Interviewer: The target is a MerR family DNA-binding transcriptional regulator from Cytophagales: MVKEDNDIEKKYYSIGEVAQIFDVAPSLIRFWESHFEVIKPRKTKNGTRQYTKEDIDNLNTIYFLVKKKGYTLQGAKEVLQKKQQIADNTVQIINTLEKVKAFLEELKSKLK

The starting antibody Fv, numbered sequentially along each chain, is: VH: EVQLVQSGAEVKKPGASVKVSCKASGYTSTNDIAYWVRQAPGQGLEWIGEIYLTPGKPNFNEKFKSRATLTVDTSTSTAYLELSSLRSEDTAVYYCARGDDMEYWGQGTLVTVSS VL: DIQMTQSPSSLSASVGDRVTITCKASQNIYSVLAWFQQKPGKAPKGLIYSASTLESGVPSRFSGSGSGTDFTLTISSLQPEDFATYYCQQLFSKPLTFGQGTKVEIK

Structure prediction before any mutation:
């Protein structure tokens, strides 16, 4: 979701900040990190984890499926996989539609 | 090495308040969480709540929410637990803990509530 | 609230014995469980997190297993320094509840 214009967009989040966002213990965030390959925070020289906005979005999906819907870890992994596939298909559809649009505009320009 | 040092033992009367401090020494992340746990004499461990060192947002076990206040002073790396309206059942050793796995524990603060 | 029930509440064992302590959660906590050791007059010490991962510096005779609702702490060969009270704690959902403890005593 797009942030309101009064907020400074944060590029990286610490594990404590992520835990606060989801109101869970850091150990649960680390548990999800270890079981879901899509969660790949960077580690600084001091070993501090840095989560991206993409990590937060994926964690939000995991939180919903596991905490609210009671999915198994494997079930949640399958949902995340399907979510990625749908996003990829949407990009393909948009690209195809842009090609069709360009073609029709070219035909239009050639009419008398 | 991270060490947690708590304030000294307290003796209080019913109805009073107590404030326990927990100071971390050594290098720690500024995004750490301070946890509070108590243990009544001869009893097990009971989670009271937690506070994020930045921005200082507390979360409570519902049992304590109406009487507990958690604060933090980030400039001194010190977390505080204040428990009001004390009763004899509040007699316990109060511990602070830090770390993602609660692996660092303070030495404990004995709070005795007696008439 | 998620309740954690340990078994047994106490046990007596000899040095060298294999000791097993169980912990049951009132609902699925996946593997988001920690084990702590507490000696008399001292603060608890973390032993295991994520059900099976040893904390740094913890002897390899300690091991944890389980997922879902049933968890086990095992000491493969009990040592004199292992006589203590052991607690499990779930960290899946707040409040972060502890089991009632299992006291391991010398026989």
């Amino acid at each position: 979701m797009v942030k309101e214009d009064n907020d400074i967009e944060k590029k990286y989040y610490s594990i404590g900040e992520v835990a606060q966002i989801f109101d869970v213990a850091p150990s649960l965030i680390r548990f999800w990190e270890s079981h879901f390959e899509v969660i790949k925070p960077r580690k600084t020289k001091n070993g501090t984890r840095q989560y991206t906005k993409e990590d937060i979005d994926n964690l939000n999906t995991i939180y919903f499926l596991v905490k609210k819907k009671g999915y198994t870890l494997q079930g949640a992994k399958e949902v995340l996989q399907k979510k990625q596939q749908i996003a990829d298909n949407t990009v393909q559809i948009i690209n195809t539609l842009e090609k069709v649009k360009a073609f029709l505009e070219e035909l239009k320009s050639k009419l008398k | 090495e991270v060490q947690l040092v708590q304030s000294g033992a307290e003796v209080k009367k019913p109805g009073a308040s107590v404030k326990v401090s927990c100071k971390a020494s050594g290098y720690t992340s500024t995004n750490d969480i301070a946890y509070w746990v108590r243990q009544a004499p001869g009893q097990g461990l009971e989670w009271i709540g937690e506070i994020y060192l930045t921005p200082g947002k507390p979360n409570f076990n519902e049992k304590f929410k109406s009487r507990a206040t958690l604060t933090v002073d980030t400039s001194t790396s010190t977390a505080y637990l204040e428990l009001s309206s004390l009763r004899s059942e509040d007699t316990a050793v109060y511990y602070c803990a830090r770390g993602d796995d609660m692996e660092y524990w303070g030495q404990g603060t004995l709070v005795t509530v007696s008439s | 609230d998620i309740q954690m029930t340990q078994s047994p509440s106490s046990l007596s064992a000899s040095v060298g014995d294999r000791v097993t302590i169980t912990c049951k959660a009132s609902q699925n906590i996946y593997s988001v469980l920690a084990w702590f050791q507490q000696k008399p007059g001292k603060a608890p010490k973390g032993l295991i997190y994520s059900a099976s991962t040893l904390e740094s510096g913890v002897p390899s005779r300690f091991s944890g297993s389980g997922s879902g609702t049933d968890f086990t702490l095992t000491i493969s060969s009990l040592q004199p320094e292992d006589f203590a009270t052991y607690y499990c704690q779930q960290l899946f959902s707040k409040p972060l509840t502890f089991g009632q403890g299992t006291k391991v005593e010398i026989k």

Designer: All structures and binding effects here are computed, not measured.

Interviewer: The first design combines VH Tyr52 to Lys, VL Tyr30 to Arg and VL Phe92 to Trp. On the target, Tyr52 touches Gly16, Ala19 and Gln20; Tyr30 meets Phe31, Val66, Tyr71 and Leu73; and Phe92 meets Leu28, Val66 and Lys67. Keep or toss?

Designer: Toss; predicted binding is far worse. No reliable pose emerges. Putting charges where two rings sit against the target may be costly, but the substitutions can't be judged separately.

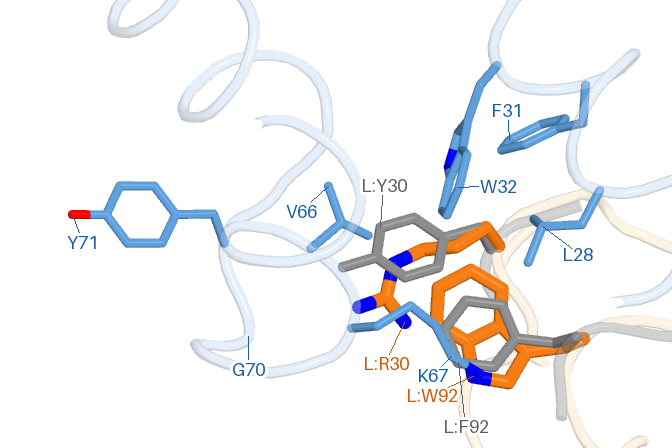
VL Tyr30 to Arg and Phe92 to Trp, old side chains gray and new orange, with target residues including Leu28, Phe31 and Val66 in blue. These views use one predicted model apiece and draw its polar contacts as dashes; a bond that most other predictions lack is treated as absent in the text.

Interviewer: Next come VH Asp100 to Thr, VH Asp101 to Thr and VL Val32 to Gln. Both aspartates form salt bridges with target Arg30, and the valine rests on target Leu28 and Phe31. Would dropping this design mean missing a better binder?

Designer: No, drop it; predicted binding declines. The antibody sits differently, with VL Gln32 against target Gln74 and Glu78 and neither threonine engaging Arg30. The acidic pair may help anchor the original pose.

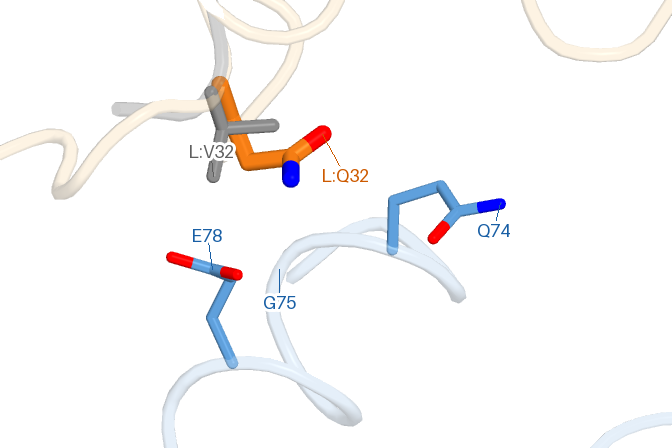
VL Val32 to Gln near target Gln74 and Glu78, with the old binder laid onto the new pose.

Interviewer: VL Phe92 touches target Leu28, Val66 and Lys67, and its backbone hydrogen-bonds to that lysine. Does Phe92 to Tyr raise, lower or preserve binding?

Designer: It raises predicted binding and becomes the baseline. Tyrosine keeps the Leu28 and Lys67 contacts but leaves Val66, and VH Tyr52 and VL Tyr30 also lose some contact. The contacts don't explain the gain.

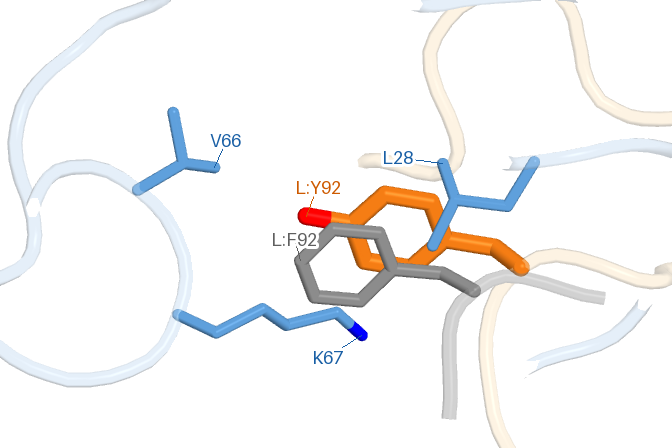
VL Phe92 to Tyr beside target Leu28, Val66 and Lys67.

Interviewer: VL Tyr30 now lies against target Phe31 and Leu73, and VL Leu91 against target Ala25 and Ser27. Is Tyr30 to Arg with Leu91 to Lys likely to hurt the interaction?

Designer: Yes, it is predicted to hurt badly, leaving no dependable pose. These target patches are uncharged and largely nonpolar, so they probably offer little compensation for stripping water from a positive side chain.

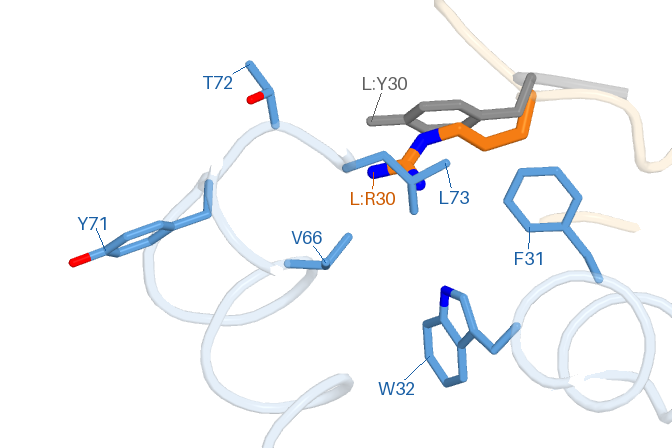
VL Tyr30 to Arg near target Phe31, Val66 and Leu73, with the variant laid onto the earlier pose.

Interviewer: VH Asp100 touches target Pro26 and pairs with Arg30, while VL Lys94 touches target Val24 and pairs with Asp23. Predict how Asp100 to Tyr with Lys94 to Thr affects complex formation.

Designer: It is predicted to be strongly disfavoured. The antibody can't be placed with confidence. Removing salt bridges from both chains at once is a plausible cause.

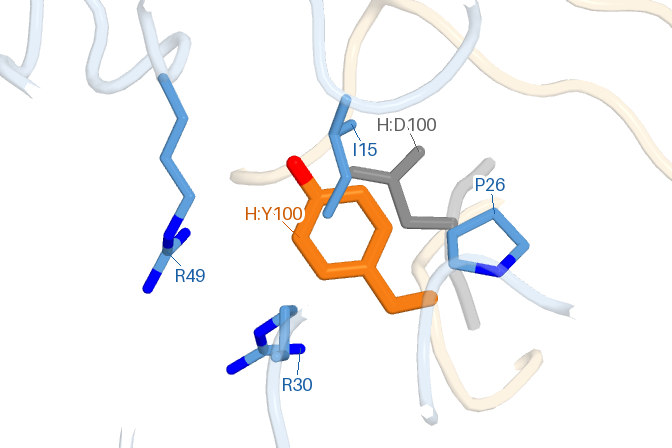
VH Asp100 to Tyr with target Ile15, Pro26, Arg30 and Arg49.

Interviewer: Consider VH Tyr52 to Ile, VH Asp101 to Thr and VL Tyr92 to Asn. On the target, Tyr52 contacts Ala19 and Gln20, Asp101 pairs with Arg30, and Tyr92 contacts Leu28 and Lys67. Gain or loss?

Designer: Seemingly a large loss in modelled binding. The pose shifts, Ile52 meets target Gly16 and Gln20, and Thr101 only grazes target Ser27. Asn92 retains just the backbone hydrogen bond. Lost ring packing and lost charge pairing could both contribute.

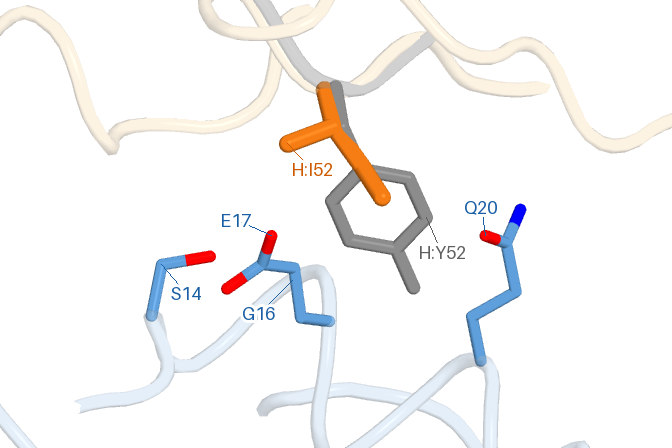
VH Tyr52 to Ile near target Gly16 and Gln20, with the old binder laid onto the new pose.

Interviewer: What about VL Tyr92 to Trp alone, at that same spot against target Leu28 and Lys67? Keep or toss?

Designer: Either; predicted binding is about the same, so tyrosine stays. Tryptophan keeps those contacts and adds target Phe31 and Val66 without evident benefit. Its tolerance here suggests that the first design suffers mainly from its other substitutions.

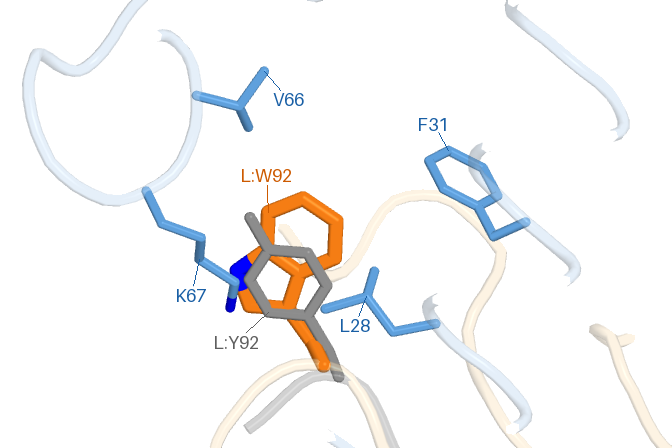
VL Tyr92 to Trp among target Leu28, Phe31, Val66 and Lys67.

Interviewer: Now take VH Asp100 to Glu with VL Ser93 to Asp. The aspartate contacts target Pro26 and Arg30, and the serine just brushes target Lys67. If I drop this design, do I miss a better binder?

Designer: Yes, keep it; it is predicted to bind better and becomes the baseline. Glu100 holds Pro26 and the Arg30 salt bridge while reaching target Ile15, and Asp93 forms a salt bridge with Lys67. The longer reach, the new charge pair or both may be responsible.

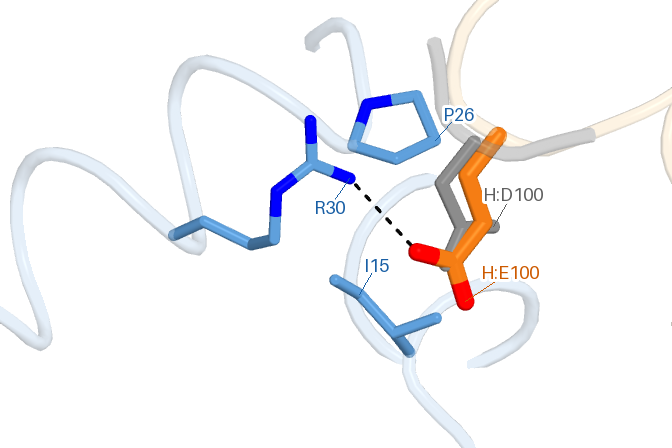
VH Asp100 to Glu beside target Ile15, Pro26 and Arg30.

Interviewer: In VH, Ala34 has no stable target contact, while Thr54 and Pro55 skim target Gln20. Indicate whether combining Ala34 to Ser, Thr54 to Lys and Pro55 to Ser raises, lowers or preserves binding.

Designer: It raises computed binding, and all three enter the baseline. Lys54 forms a salt bridge with target Glu17, Ser55 hydrogen-bonds to Gln20, and VH Lys57 settles against Gln20 too. Ser34 stays out of contact. The new polar pairings are the likeliest explanation, though no substitution is isolated.

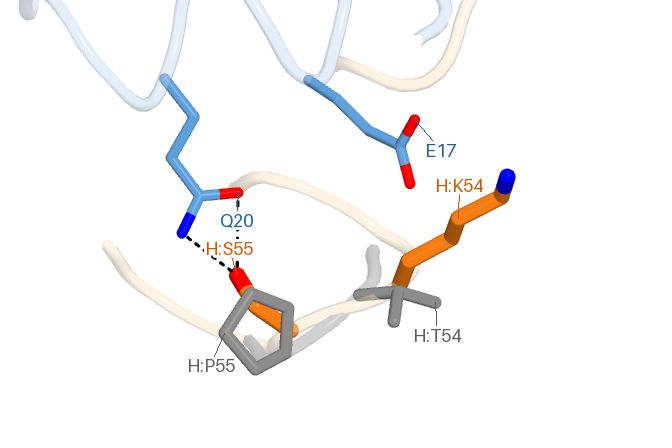
VH Thr54 to Lys and Pro55 to Ser with target Glu17 and Gln20.

Interviewer: VL Lys94 still pairs with target Asp23 and leans on Val24. Is Lys94 to Ala likely to hurt?

Designer: Yes, it is expected to weaken binding. Alanine makes neither contact. VH Lys57 leaves target Gln20 to pair with Asp23, but apparently can't make up for the charge and reach of Lys94.

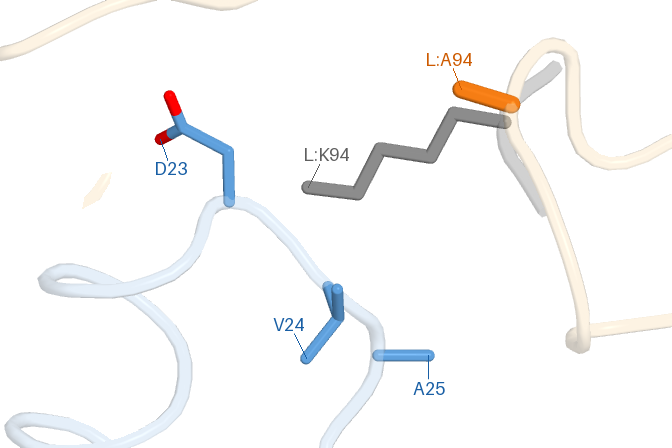
VL Lys94 to Ala near target Asp23, Val24 and Ala25.

Interviewer: VL Leu96 makes only glancing contact with target Ala25. What does Leu96 to Met do to complex formation?

Designer: It is predicted to leave it essentially unaffected, so leucine stays. Methionine's contact is just as faint, and VH Lys57 loses touch with target Gln20. Exchanging similar nonpolar side chains probably matters little at so loose a contact.

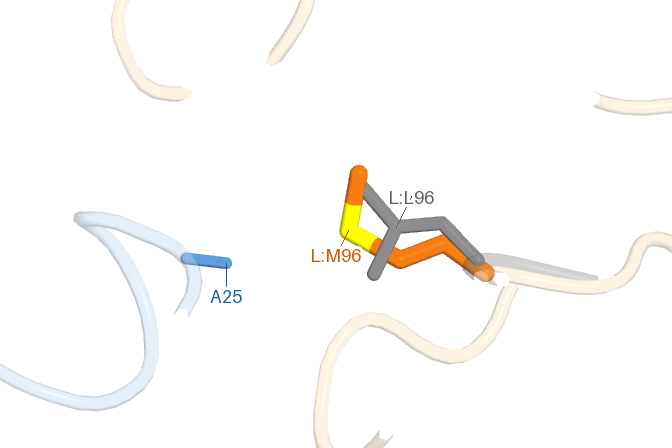
VL Leu96 to Met beside target Ala25.

Interviewer: Neither VH Ser29 nor VL Thr53 touches the target consistently. Is Ser29 to Tyr with Thr53 to Ser a gain or a loss?

Designer: Seemingly neither; the prediction is a wash, and the baseline stands. The new residues don't engage the target either, which is probably why.

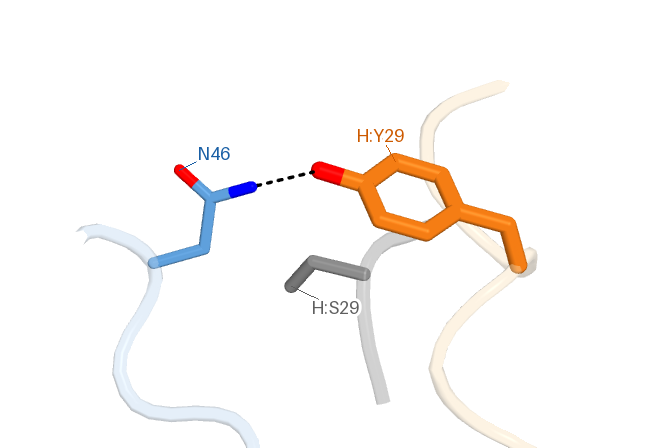
VH Ser29 to Tyr and target Asn46, with the old binder laid onto the new pose.

Interviewer: VL Tyr30 rests on target Phe31 and Leu73 and, in this baseline, hydrogen-bonds to the Leu73 backbone. Tyr30 to Phe: keep or toss?

Designer: Either; modelled binding hardly changes, and tyrosine is retained. Phenylalanine gives up the hydrogen bond, keeps the packing and adds target Val66. This suggests that the ring matters more than its hydroxyl on this hydrophobic patch.

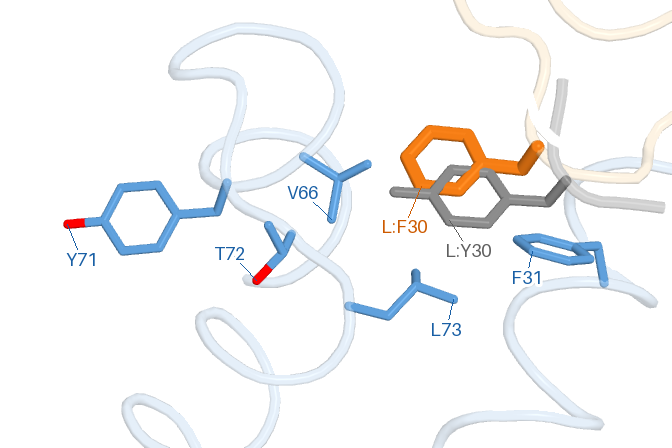
VL Tyr30 to Phe among target Phe31, Val66 and Leu73.

Interviewer: VH Asp101 pairs with target Arg30, and VL Leu91 touches target Ala25. Would skipping Asp101 to Arg with Leu91 to Ile mean missing a better binder?

Designer: No, skip it; predicted binding falls sharply. Arg101 finds no lasting partner, and Ile91 lies against target Ser27. Reversing the charge near Arg30 is the likelier cause, although the branched isoleucine could contribute.

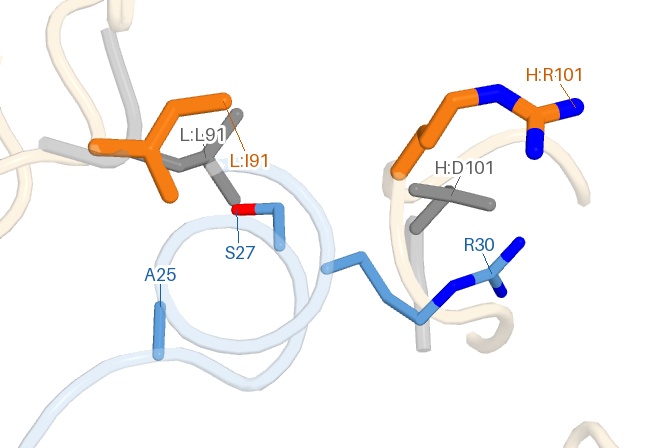
VL Leu91 to Ile and VH Asp101 to Arg with target Ala25, Ser27 and Arg30.

Interviewer: In VH, Glu50 sits near the like charge of target Asp23. Tyr52 touches target Ala19 and Gln20 and hydrogen-bonds to the Ala19 backbone, while Asp101 pairs with target Arg30. Do Glu50 to Leu, Tyr52 to Phe and Asp101 to Gln together raise, lower or preserve binding?

Designer: They greatly lower predicted binding. Leu50 is out of contact, Phe52 keeps the packing without the hydrogen bond, and Gln101 merely brushes target Ser27 and Arg30. Any relief from repulsion seems outweighed by the lost polar interactions.

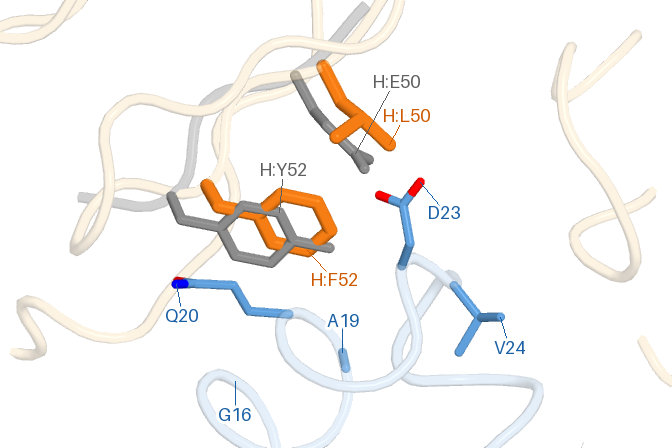
VH Tyr52 to Phe and Glu50 to Leu near target Ala19, Gln20 and Asp23.

Interviewer: Which design is best overall?

Designer: The one carrying VH Ala34 to Ser, Thr54 to Lys, Pro55 to Ser and Asp100 to Glu, plus VL Phe92 to Tyr and Ser93 to Asp. It has a confidently modelled interface and is predicted to bind far better than the start: VH: EVQLVQSGAEVKKPGASVKVSCKASGYTSTNDISYWVRQAPGQGLEWIGEIYLKSGKPNFNEKFKSRATLTVDTSTSTAYLELSSLRSEDTAVYYCARGEDMEYWGQGTLVTVSS VL: DIQMTQSPSSLSASVGDRVTITCKASQNIYSVLAWFQQKPGKAPKGLIYSASTLESGVPSRFSGSGSGTDFTLTISSLQPEDFATYYCQQLYDKPLTFGQGTKVEIK

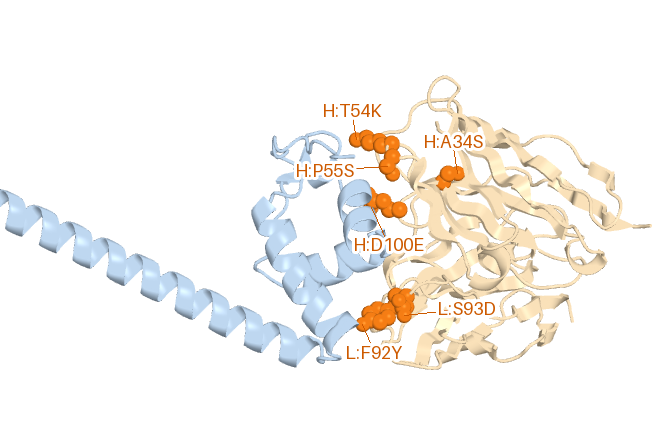
The final complex, target pale blue and binder pale orange, with side chains that differ from the start as orange spheres.

Interviewer: What does this target want from a binder?

Designer: The predictions favour complementary charges around aromatic packing. That means acids at VH 100 and 101 for target Arg30, an acid at VL 93 for target Lys67, and lysines at VH 54 and VL 94 for target Glu17 and Asp23, respectively. Of these, only Lys94 is supported by a lone substitution.

They also favour tyrosine or phenylalanine at VL 30 against target Phe31 and Leu73, and tyrosine or tryptophan at VL 92 against target Leu28 and Lys67. In VH, Tyr52 and Ser55 supply hydrogen bonds to target Ala19 and Gln20.

They argue against positive charges at VL 30 and 91, giving up VH Tyr52, and removing the acids facing Arg30, though all that evidence comes from combined substitutions. Extra contact alone doesn't guarantee a predicted gain.